Minibinder variants against the bacterial protein HrtA

The starting design was a 63-residue minibinder that sat with two helices against HrtA, a putative hemin import ATP-binding protein.

Target: MKNVLVCRGITKSYGSGDLVEQVLKRVDLEFSQGQASVLVGPSGSGKTTLLSILGCLLAPSNGELLVENNPVNFSDKSSLTEVRRQKLGFIFQQAQLLPFLTIDDNLSVIGRNAGMAQPDIDQRVNMLLDRLQLQPLRHKYPSQLSGGQRQRVAIARALLHRPSIVLADEPTAALDWNTGKTVVELLLEQARIENAVLVVVTHDTRMLPLFDRILSIADGLLVERQQTAATENTFYTETNLDHPPGF

Starting design: MELDDFDTSDKSPKSLKTLEEAEELYKKAREDGDPVVEEIVRAFLEWFKEEIKKRKEAKKLNQ

Helix 2 supplied most of the interface. Binder P35 touched target L57, V36 met target F90 and F92, I40 lay against target L98 and I110, and F44 covered target F100, L101 and V109. Binder E39 formed a salt bridge with target R84, while T18, E21 and A22 of helix 1 gathered around target F100. All structures and effects on binding were computed, not measured, and reflect how a prediction model judged the interface.

Step 1 combined D34E and R42D, and binding was predicted to be impaired. Binder D34, in a loop, had grazed target Q96, and R42 had sat near the like-charged target R85. Reversing that charge might have eased repulsion, but the variant could not be placed reliably, leaving the cause unclear.

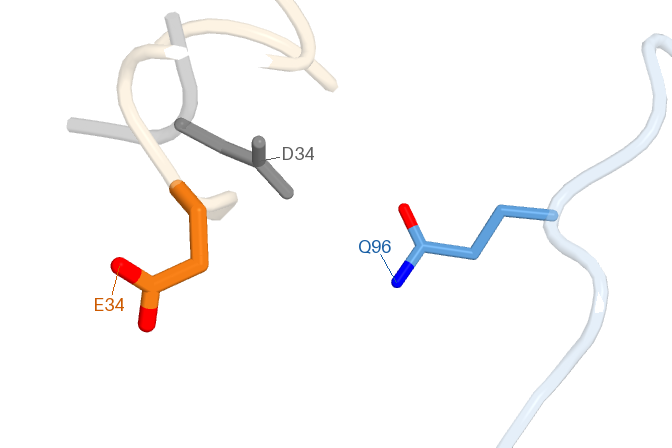
D34E overlaid on the earlier pose near target Q96, with the old side chain gray, the new one orange and target residues blue. Only one of the repeated predictions is pictured each time, with dashes for its possible hydrogen bonds; the text counts only contacts that most of the models share.

Step 2 paired A22I with E39V, and predicted affinity decreased relative to the baseline. No dependable binding pose emerged. Valine could not keep the salt bridge to target R84, and isoleucine may have crowded target F100, so either mutation could have been responsible.

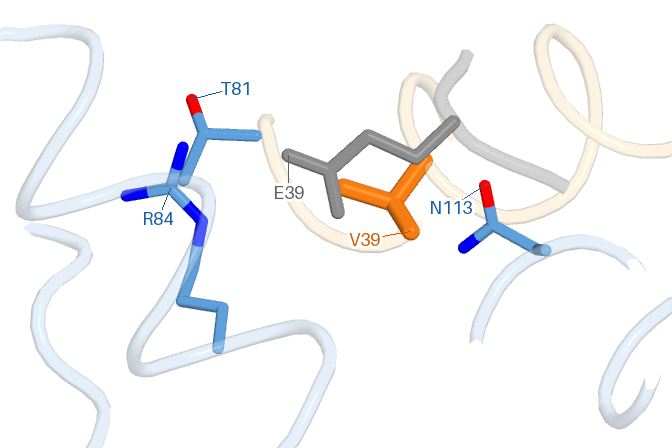
E39V with target T81, R84 and N113.

Step 3 tried V36Y, and the predicted bottom line was unaffected binding. Tyrosine rested against target F90 and F92 as valine had, suggesting that this aromatic patch accepted a larger side chain without rewarding it. The baseline kept V36.

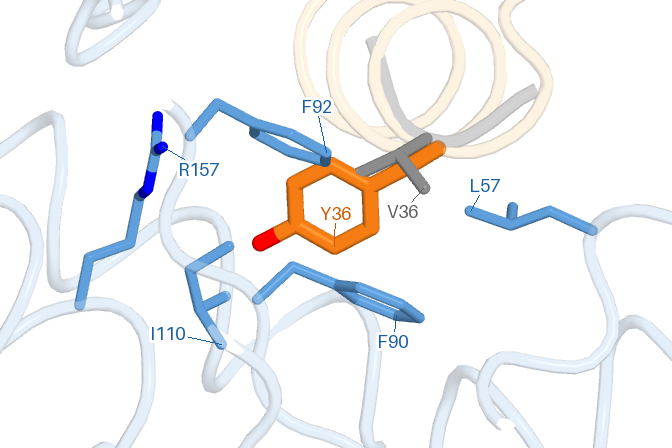
V36Y with target L57, F90, F92, I110 and R157.

Under P13W and V41M, in step 4, modelled binding was impaired. Binder P13 in helix 1 had made no lasting target contact, and V41 in helix 2 had only brushed target L98. The variant's placement was uncertain, and the old contacts did not explain the loss.

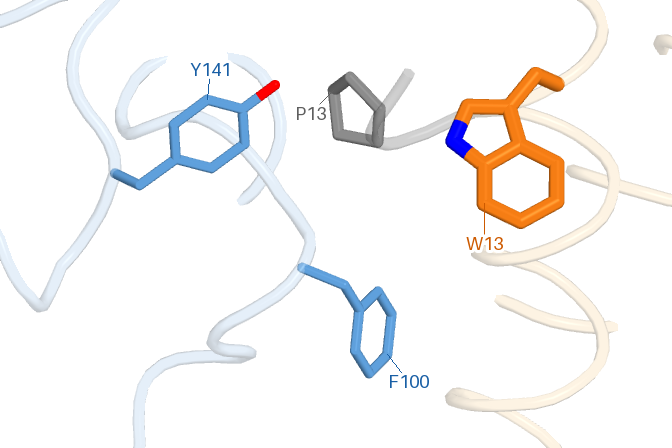
P13W overlaid on the earlier pose, with target F100 and Y141.

Following P13V and I40S in step 5, computed affinity fell below the baseline's. The model found no convincing way to seat the binder. A small polar serine plausibly gave up the hydrophobic packing of I40 against target L98 and I110, although P13V may also have contributed.

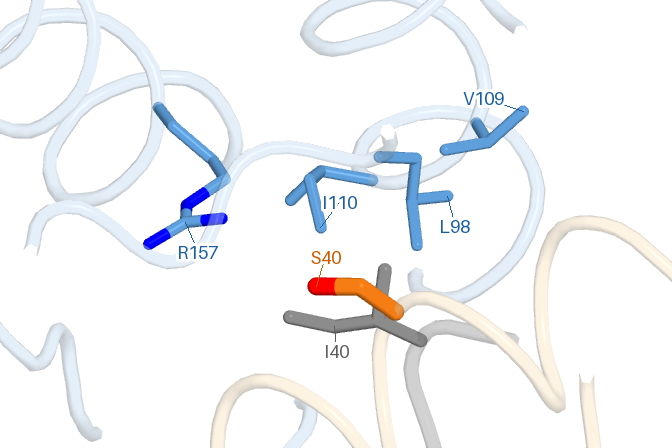
I40S with target L98, V109, I110 and R157.

Step 6 introduced P35I, and the prediction was greatly improved binding. Isoleucine kept the contact with target L57, and binder V36 now reached that leucine too. A larger branched side chain probably fitted this nonpolar spot better, and replacing proline may have let the start of helix 2 settle differently. This variant replaced the starting design as the baseline.

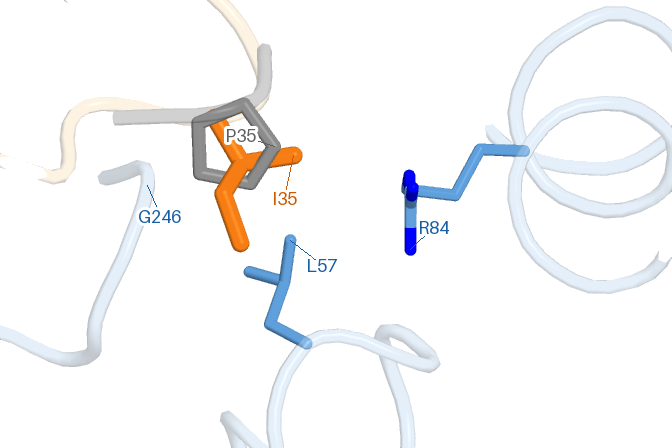
P35I with target L57, R84 and G246.

Step 7 brought E39D and I40L, under which binding was predicted to weaken. Binder D39 retained the salt bridge to target R84 but lost the hydrogen bond that the baseline's E39 made to target T81. Binder L40 held target I110 but let go of L98, while I35 gained contact with target R84. Side-chain reach and shape apparently mattered even with the chemistry conserved, though the two effects were not separated. Neither mutation was kept.

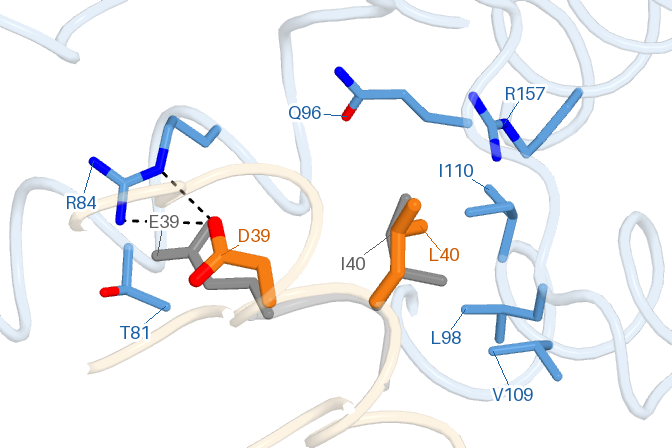
E39D and I40L with target residues including T81, R84, L98 and I110.

After S15K in step 8, expected affinity was maintained at the baseline level. Neither serine nor lysine at this helix 1 position engaged the target consistently, and the baseline stayed as it was.

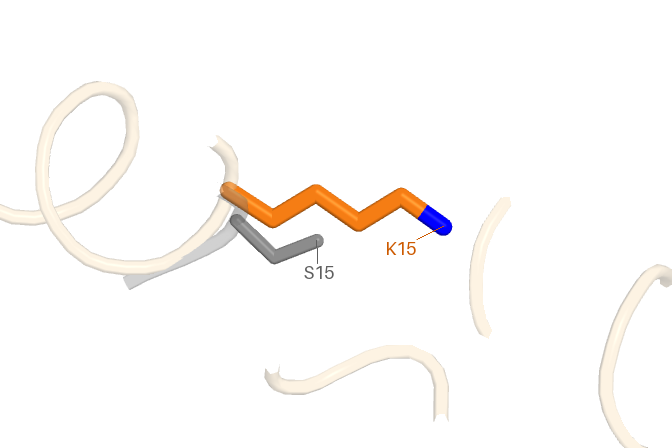
S15K, with no target residue close enough to draw.

Step 9 combined I35D and E39S, and the computed verdict was much poorer binding. No trustworthy pose remained. The pair put a charge where isoleucine had met the nonpolar target L57 and removed the glutamate that held target T81 and R84. Both were plausible costs, and both mutations were dropped.

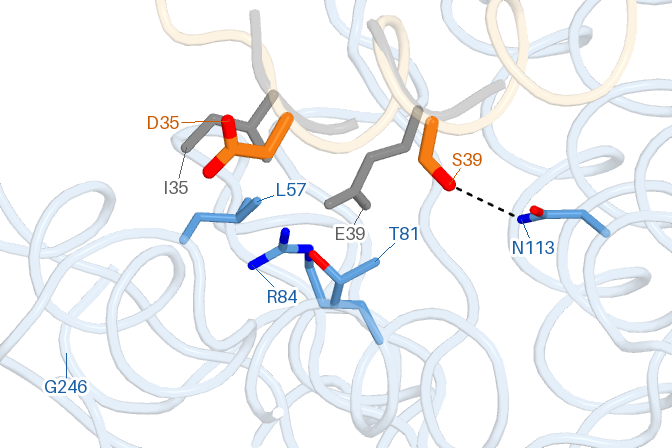
I35D and E39S with target residues including L57, T81 and R84.

With K11L and S15K in step 10, binding was predicted to improve. Neither loop position 11 nor position 15 held a stable target contact before or after, but binder D34 gained a hydrogen bond to target Q96. Since S15K alone had been neutral, the gain pointed to K11L, by itself or together with K15, presumably acting indirectly. Both entered the baseline.

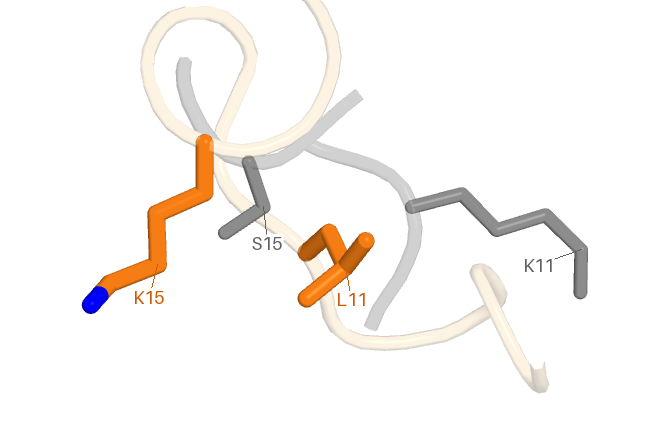
K11L and S15K, with no target residue near enough to show.

Step 11 made E23L and L25F, and modelled affinity increased over that baseline. Binder L25 had touched only target F100, whereas F25 spread across target L98, P99 and F100. Position 23 stayed off the interface. The broad aromatic ring likely suited this hydrophobic loop, but it was never tested apart from E23L. Binder T18 lost its contact with target F100, and D34 its hydrogen bond to target Q96. Both mutations were carried forward.

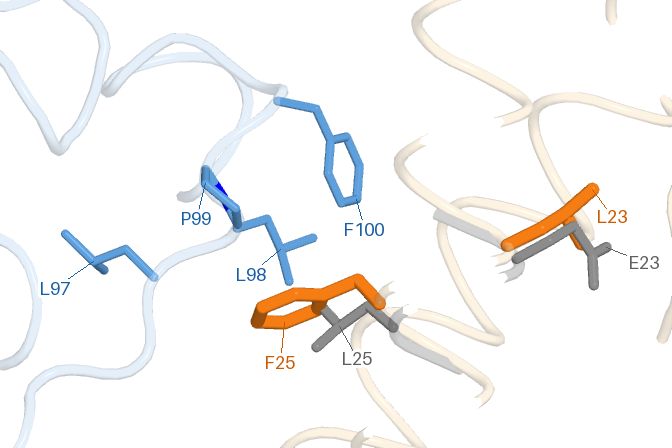
L25F and E23L with target L97, L98, P99 and F100.

For A43G, step 12, the prediction came down to unchanged binding. Glycine gave up most of the packing against target N113, while the backbone of binder I40 gained a hydrogen bond to that residue, perhaps in compensation. The baseline kept A43.

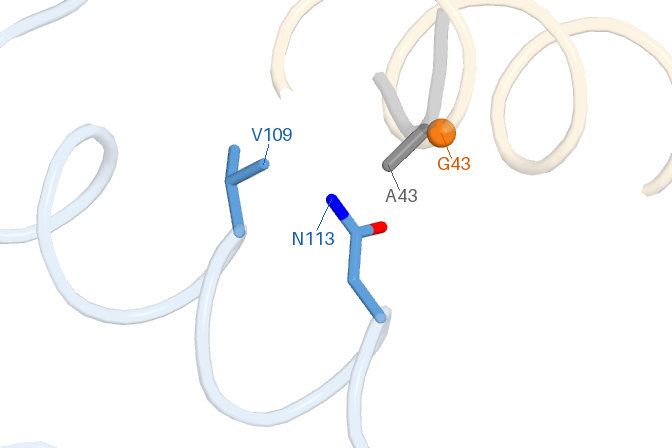
A43G with target V109 and N113.

Under F44S in step 13, predicted binding was impaired. Phenylalanine had nestled against target F100, L101 and V109, which serine only skimmed. The hydrophobic patch was probably left poorly covered, and F44 was retained.

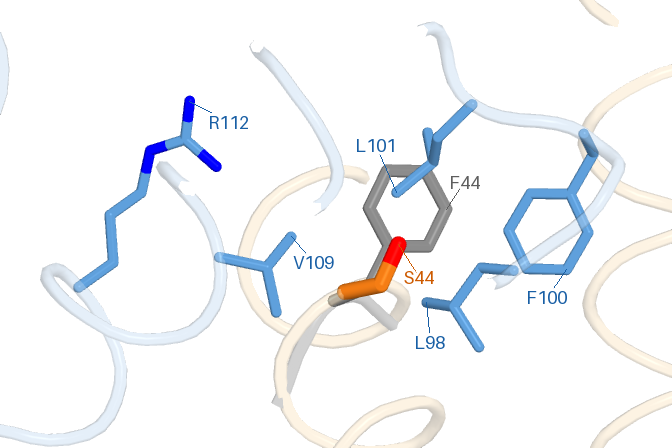
F44S with target L98, F100, L101, V109 and R112.

Following D34T in step 14, computed affinity held level with the baseline. Threonine, like aspartate, made only glancing contact with target Q96, suggesting that the charge mattered little here. Binder V41 picked up contact with target F100, but the mutation was not adopted.

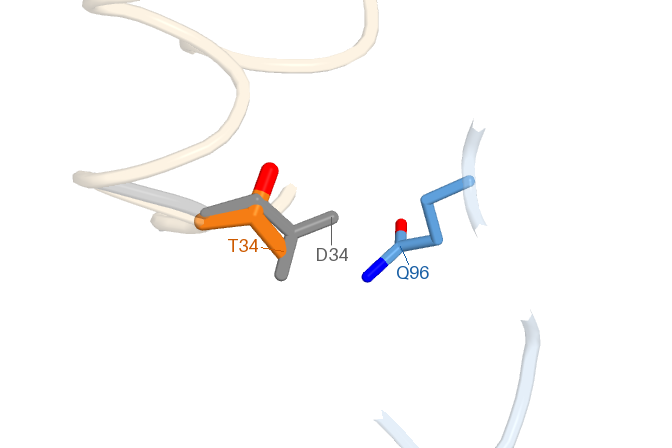
D34T beside target Q96.

Step 15 paired F44Y with W47E, and on balance predicted binding was unaffected. Tyrosine preserved the ring's contacts with target F100, L101 and V109. Glutamate lay against target R112 as tryptophan had and added a salt bridge, possibly offsetting its smaller surface. Binder T18 also regained target F100. The baseline did not change.

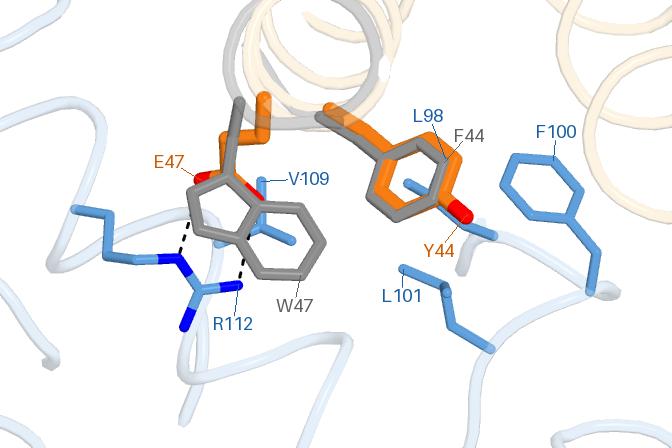
F44Y and W47E with target L98, F100, L101, V109 and R112.

The best design overall came from step 11 and carried K11L, S15K, E23L, L25F and P35I. It had a confidently modelled interface and was predicted to bind far better than the start.

Final design: MELDDFDTSDLSPKKLKTLEEALEFYKKAREDGDIVVEEIVRAFLEWFKEEIKKRKEAKKLNQ

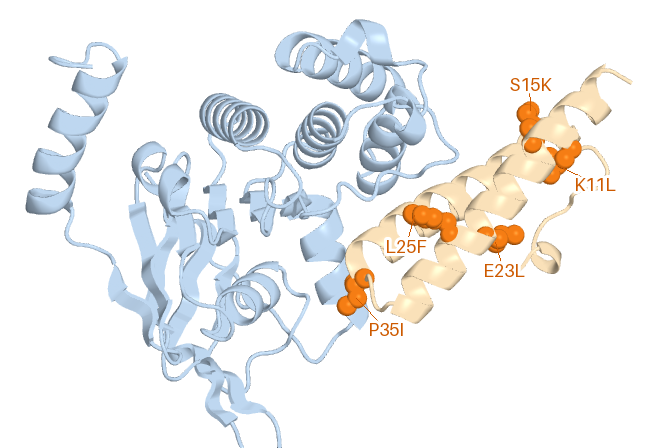
The final complex, with the target pale blue, the binder pale orange and side chains that differ from the start as orange spheres.

The predictions favored a binder that covered HrtA's hydrophobic surface with well-fitted nonpolar side chains: isoleucine at 35 against target L57, valine or tyrosine at 36 against target F90 and F92, isoleucine at 40 against target L98 and I110, and an aromatic ring at 44 over target F100, L101 and V109. They also favored phenylalanine at 25 on the target's L98 to F100 loop, tested only with E23L, and leucine at 11, tested only with S15K. Glutamate at 39 supplied the polar link to target T81 and R84, while binder positions 43 and 47 tolerated the alternatives tried.

The clearest thing to avoid was serine in place of the ring at 44. Paired mutations also argued, less directly, against a negative charge at 35, shortening or removing the acid at 39, and making position 40 polar or differently branched.